Client: The target is a ricin B lectin domain-containing protein from Rhizopogon: MSAFPSSGVYAIKFVKLGCYAAIPKGENILEGLYRTMEPVAIKWELKYVDESTDERVCTLTDIDSEDCLGVASVQSNMPVQRMSPTQEWKLKRTDEGFAIYQVANDITYAWSLSQAGEPVLISESMPLQSWAFE

The starting nanobody, numbered sequentially, is: QVQLVESGGGLVQPGGSLRLSCAASGITLSNYPMGWYRQAPGKQRELVARSPNANLKLYADSVKGRFTISRDNDKSTVYLQMNSLKPEDTAVYYCNIRVFFEEEKREEYSWGQGTQVTVSS

Computed backbone of the complex, before any changes:
Amino acid sequence: MSAFPSSGVYAIKFVKLGCYAAIPKGENILEGLYRTMEPVAIKWELKYVDESTDERVCTLTDIDSEDCLGVASVQSNMPVQRMSPTQEWKLKRTDEGFAIYQVANDITYAWSLSQAGEPVLISESMPLQSWAFE
Amino acid sequence: QVQLVESGGGLVQPGGSLRLSCAASGITLSNYPMGWYRQAPGKQRELVARSPNANLKLYADSVKGRFTISRDNDKSTVYLQMNSLKPEDTAVYYCNIRVFFEEEKREEYSWGQGTQVTVSS
Repeated sequence: MSAFPSSGVYAIKFVKLGCYAAIPKGENILEGLYRTMEPVAIKWELKYVDESTDERVCTLTDIDSEDCLGVASVQSNMPVQRMSPTQEWKLKRTDEGFAIYQVANDITYAWSLSQAGEPVLISESMPLQSWAFE
Repeated sequence: QVQLVESGGGLVQPGGSLRLSCAASGITLSNYPMGWYRQAPGKQRELVARSPNANLKLYADSVKGRFTISRDNDKSTVYLQMNSLKPEDTAVYYCNIRVFFEEEKREEYSWGQGTQVTVSS
């Protein structure tokens, strides 16, 4: 069982495939990408908003542009993307890392990736997918 | 290796239409991610339209409702239908395709050489 990451700067890895949450230069949608020679936003500053031991609420911000990650609405199949104003995410331990999610109407909508090269979406599907902060 | 050749650019009046084509060789298009980008003089290359898979299409805000990305796998060709063209759409348009190598944990980008679109009276 992994300790929660401290506030800091991380690459965020999709554990199942080993690809990273990244936004290619000139785009707004978070995608699962492997290492590439093209410029991408791939380092995210994790800041906790509330550090109570039972609830890990944070923001995720591109270290270069200061744009934050969010969703246009909290419902299944919405892509995670650059948003303003800042949105909060919650972290929950999984067997292999952390789920990153928001809650609406008592439903958990967590980061979900089907394959490399596709957008990272939020989804109510179970089981929760695991992400690692590196 | 994958080669991409764009065509269909040209001079058109505001309000007009063009259909850009991107012919791929050395690969079958299948469900590979593909996109159209454009670059005006003195500006950075920007996204126009993206098709991460066969069922999803994403567009820059400036072109939503006017441009449509599509593909024809039998012809190994990607298209960009551009309607209601404006002078600000003037740029060189490039297509790309991303090829993912899951076992090697890497990806490769292939870019075309570009086709000029000029929208003016």

Consultant: All structures and binding effects here are computed by a model, not measured.

Client: Explain what N53A/K105G does to the nanobody's predicted binding.

Consultant: It impairs it. These mutations trim side chains in CDR2 and CDR3, but neither the start nor the mutant docks convincingly, so contacts cannot say why.

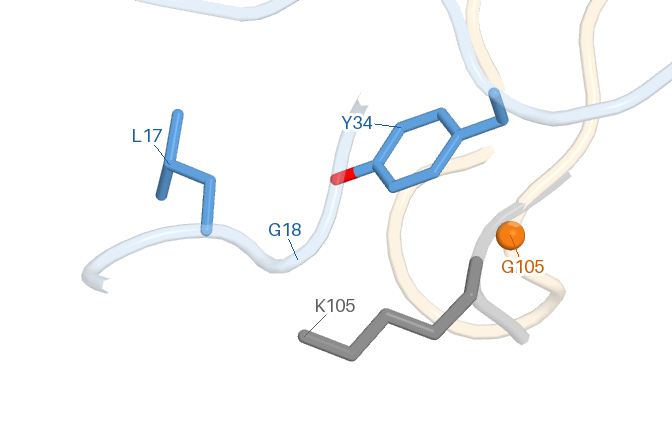
K105G near target L17, G18 and Y34, with the old side chain gray, the new one orange and target residues blue. Throughout, dashed lines are the polar contacts of just the one model drawn; some don't hold up in repeat predictions, and the text doesn't count them.

Client: Is R98M/K105I expected to enhance or reduce affinity?

Consultant: It is expected to reduce it, relative to the start. Two positive CDR3 residues become hydrophobic, and the placement remains too uncertain to interpret.

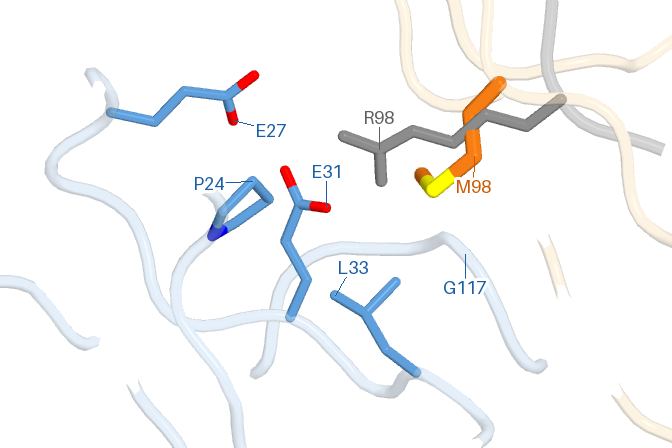
R98M near target E27, E31 and L33.

Client: How would you characterise the impact of F100Y/K105Q on the bound state?

Consultant: The modelled bound state is destabilised. CDR3 gains a hydroxyl and loses a charge, again without a reliable binding mode, so the start stays the best design so far.

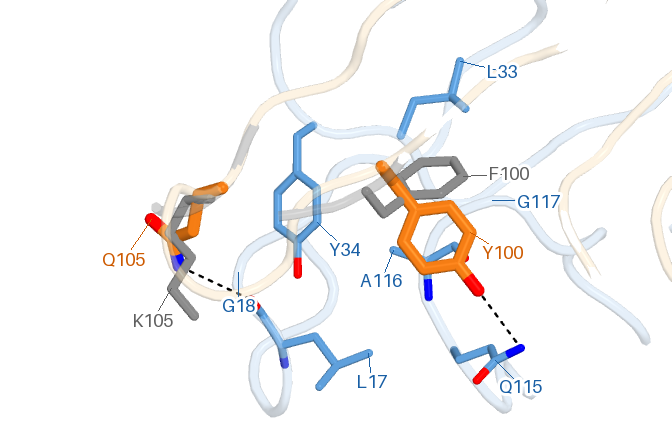
F100Y/K105Q near target L17, Y34 and A116.

Client: Tell me whether P52F gains or loses affinity.

Consultant: It gains a great deal of predicted affinity and is carried forward. A well-defined complex appears, with F52 in CDR2 lying against target E31, E118 and P119. The aromatic ring probably supplies a broad anchoring surface that proline lacks.

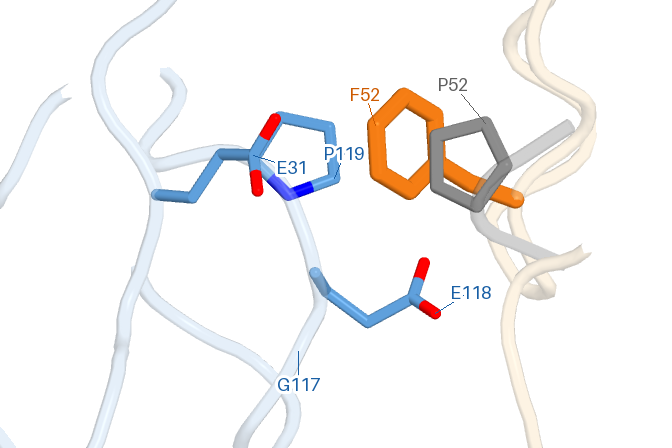
P52F near target E31, E118 and P119.

Client: What does R50P do to binding?

Consultant: It impairs predicted binding. R50 in CDR2 forms salt bridges with target E27 and E31, whereas proline makes no lasting contact. Leaving those acids without their positive partner is the likely cost, so R50 stays.

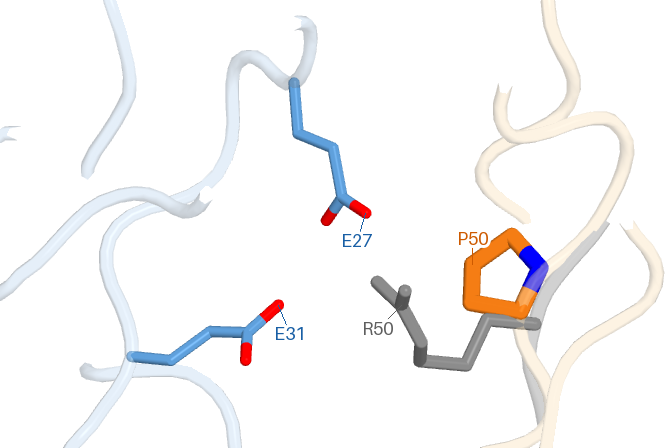
R50P near target E27 and E31.

Client: Should F52R/L58F enhance or reduce affinity?

Consultant: It is expected to reduce it sharply. CDR2 gives up the F52 ring and the leucine touching target I29, and the complex is no longer well defined. Losing the ring is a plausible cause, despite the acids available to arginine, but the bulkier F58 could also contribute.

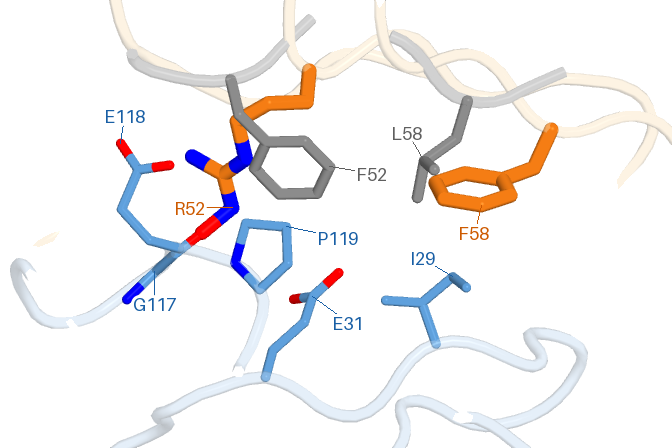
F52R/L58F near target I29, E31, E118 and P119.

Client: How does P33V/A54S affect the bound state?

Consultant: The modelled bound state is stabilised, and both mutations are kept. In CDR2, S54 retains alanine's backbone hydrogen bond to target E118 and adds another through its hydroxyl. In CDR1, P33 rests on target G117, while valine only grazes G117 and E118. Binder N31 and E102 also gain hydrogen bonds to the target's A116 backbone. Serine's extra bond may explain the gain, though it is not tested alone.

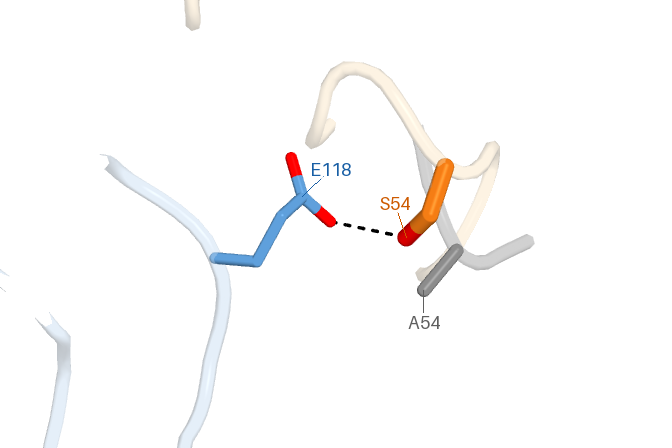
A54S beside target E118.

Client: Does K105L/E107Q gain or lose affinity?

Consultant: It gains predicted affinity and becomes the best design so far. L105 in CDR3 drops lysine's hydrogen bond to the target's L17 backbone but stays against target Y34. Q107 keeps glutamate's contact and backbone bond with Y34, while leaving target L33. Neutral side chains may suit this aromatic patch better, although the two mutations cannot be separated.

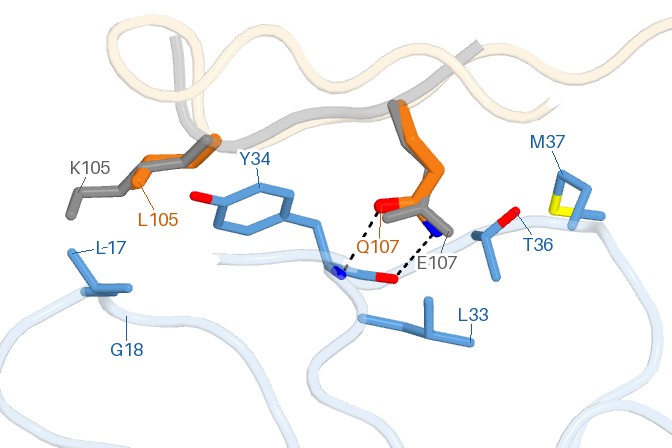
K105L/E107Q near target L17, L33 and Y34.

Client: Explain what F52T/Q107F does to binding.

Consultant: It severely impairs predicted binding. T52 hydrogen bonds to target E118 and still touches P119, but no longer covers E31. F107 exchanges the bond to target Y34 for contacts with L33, M37 and G117. The nanobody shifts, and its N31 loses hold of target Q115 and A116. The new contacts apparently cannot replace the old ones.

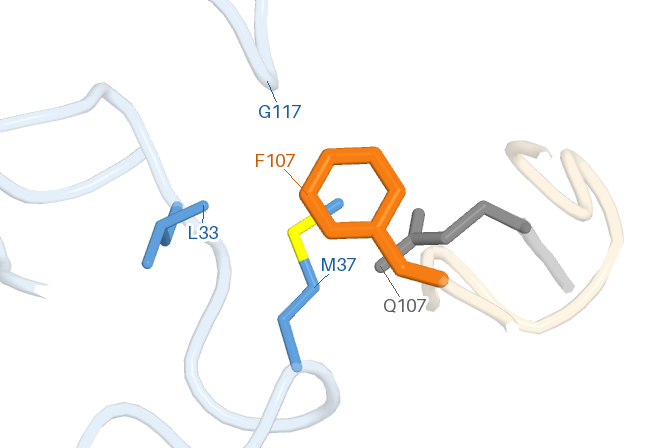
Q107F near target L33, M37 and G117, with the old binder laid onto the new pose.

Client: Is F100L expected to enhance or reduce affinity?

Consultant: It is expected to do neither, so F100 stays. This CDR3 ring touches target L33, Y34, A116 and G117. Leucine keeps all but L33, which binder R98 picks up, suggesting that a sizeable aliphatic side chain can serve here too.

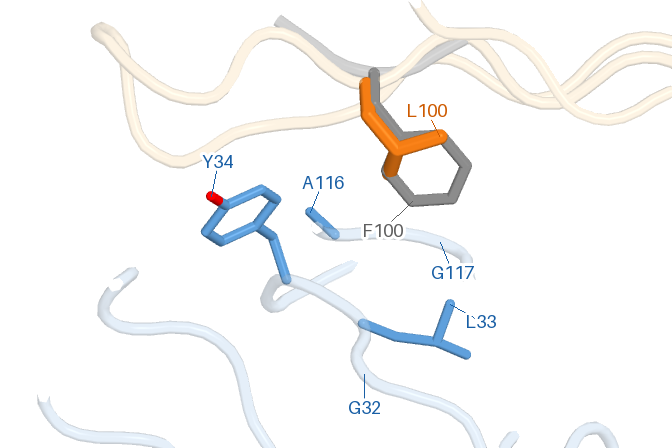
F100L near target L33, Y34, A116 and G117.

Client: How would you characterise the impact of L56Y/L58I on the bound state?

Consultant: The modelled bound state is stabilised, and this pair is carried forward. In CDR2, L56 reaches only target P119, while tyrosine also spans P79 and L121. I58 preserves leucine's contact with target I29. Wider coverage of that nonpolar patch is the likelier benefit, though neither mutation is isolated.

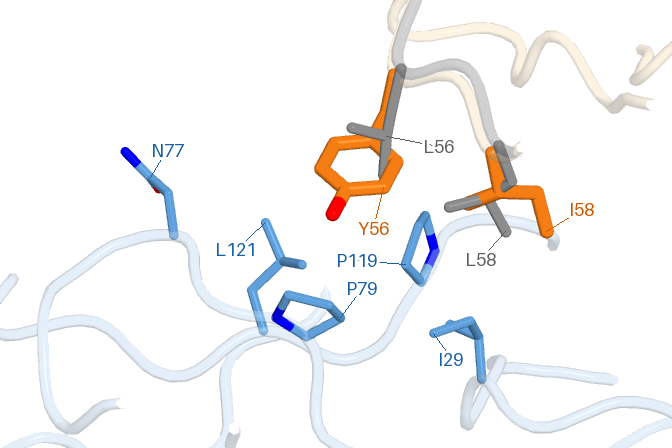
L56Y/L58I near target I29, P79, P119 and L121.

Client: Tell me whether F100I/L105P gains or loses affinity.

Consultant: Neither; predicted affinity is about the same, and the pair is not adopted. Like leucine, I100 holds target Y34, A116 and G117 but releases L33, which binder R98 and Q107 now touch. Proline at 105 still meets Y34. Both sites seem to accept other nonpolar shapes.

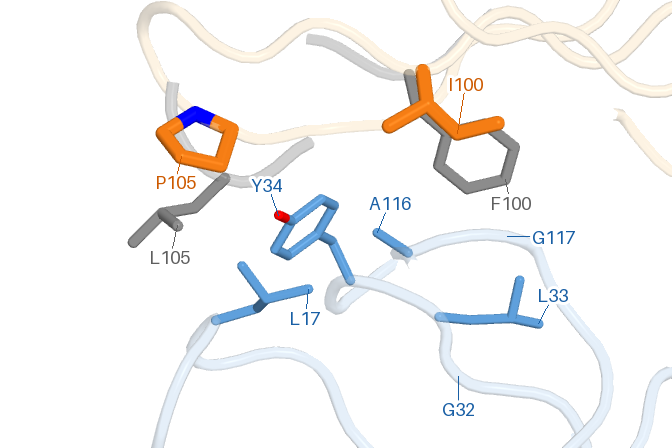
F100I/L105P near target L33, Y34, A116 and G117.

Client: What does S54E/Q107L do to binding?

Consultant: It greatly impairs predicted binding. E54 loses serine's hydrogen bonds to target E118, and may be repelled by that acid. L107 has no side-chain group to bond with the target's Y34 backbone and touches M37 instead. The nanobody moves, also breaking the bond from its framework Y37 to target E27. Either mutation could be responsible.

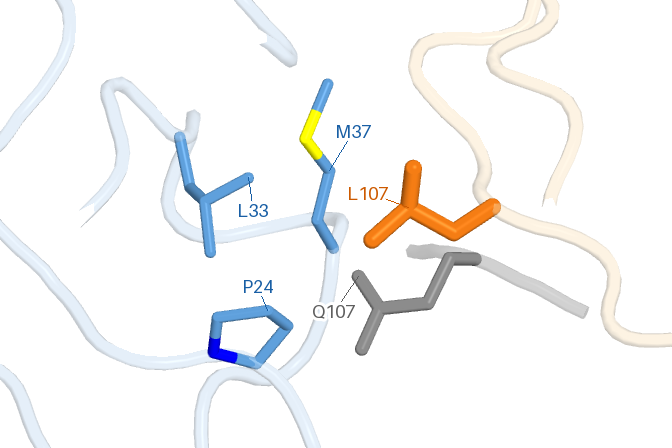
Q107L near target P24, L33 and M37, with the old binder laid onto the new pose.

Client: Would F52Y enhance or reduce affinity?

Consultant: It is expected to do neither, and F52 remains. Tyrosine covers the same target residues, now E31, G117, E118 and P119, and adds a hydrogen bond to E31. The ring seems to matter more than the hydroxyl, whose bond may merely replace one to water.

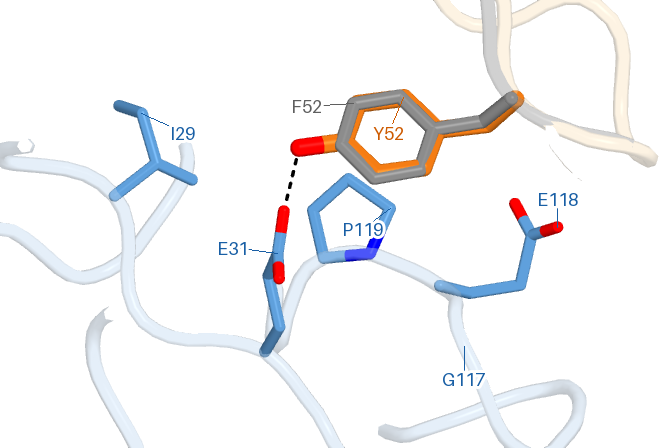
F52Y near target E31, G117, E118 and P119.

Client: How does F52T/F100G affect the bound state?

Consultant: The modelled bound state is strongly destabilised. T52 offers only a hydrogen bond to target E118 in place of the ring's broad contact, and G100 abandons the patch around target Y34. Binder N31 and N53 also let go of target Q115. Lost nonpolar surface is the probable cause, but the share of each mutation is unknown.

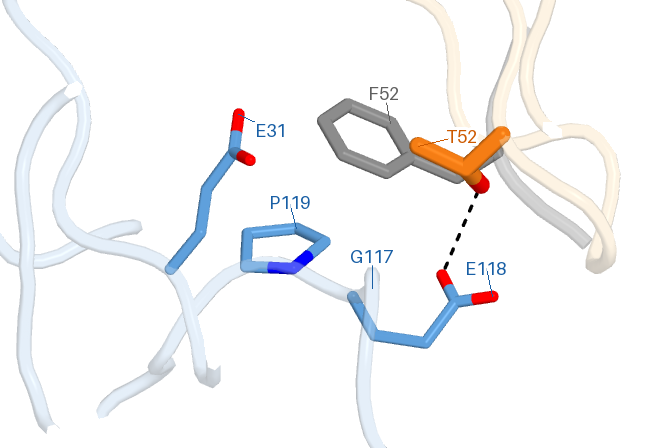
F52T near target E31, G117, E118 and P119.

Client: Does R98K gain or lose affinity?

Consultant: Neither; predicted affinity is essentially unchanged, so R98 stays. Lysine keeps the salt bridge from CDR3 to target E31, suggesting that either positive side chain will do.

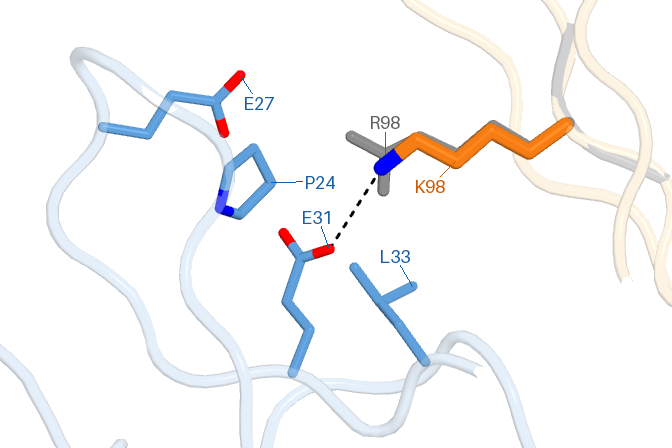
R98K near target E27, E31 and L33.

Client: Which design is best overall?

Consultant: The one carrying P33V/P52F/A54S/L56Y/L58I/K105L/E107Q, predicted to bind far better than the start and with a well-defined interface: QVQLVESGGGLVQPGGSLRLSCAASGITLSNYVMGWYRQAPGKQRELVARSFNSNYKIYADSVKGRFTISRDNDKSTVYLQMNSLKPEDTAVYYCNIRVFFEEELRQEYSWGQGTQVTVSS

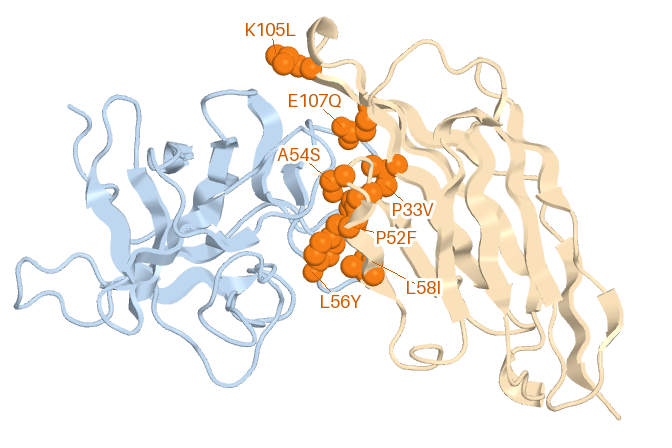
The final complex, with the target pale blue, the binder pale orange and side chains that differ from the start as orange spheres.

Client: What does this target want from a binder?

Consultant: The predictions favor, above all, an aromatic ring at binder position 52, phenylalanine or tyrosine, over target E31 and G117 to P119. They favor positive charge facing the acids: R50 for target E27 and E31, and arginine or lysine at 98 for E31.

Target Y34 suits a substantial hydrophobic residue at 100 and leucine or proline at 105, with Q107 bonding to its backbone. On evidence from paired mutations, the predictions also favor a small hydrogen-bond donor at 54 for target E118, tyrosine at 56 across P79, P119 and L121, and an aliphatic residue at 58 against I29.

Avoid proline at 50. Arginine or threonine at 52, glutamate at 54, phenylalanine at 58, glycine at 100, and leucine or phenylalanine at 107 also look risky, though each appears only alongside another mutation in mutants predicted to bind far worse.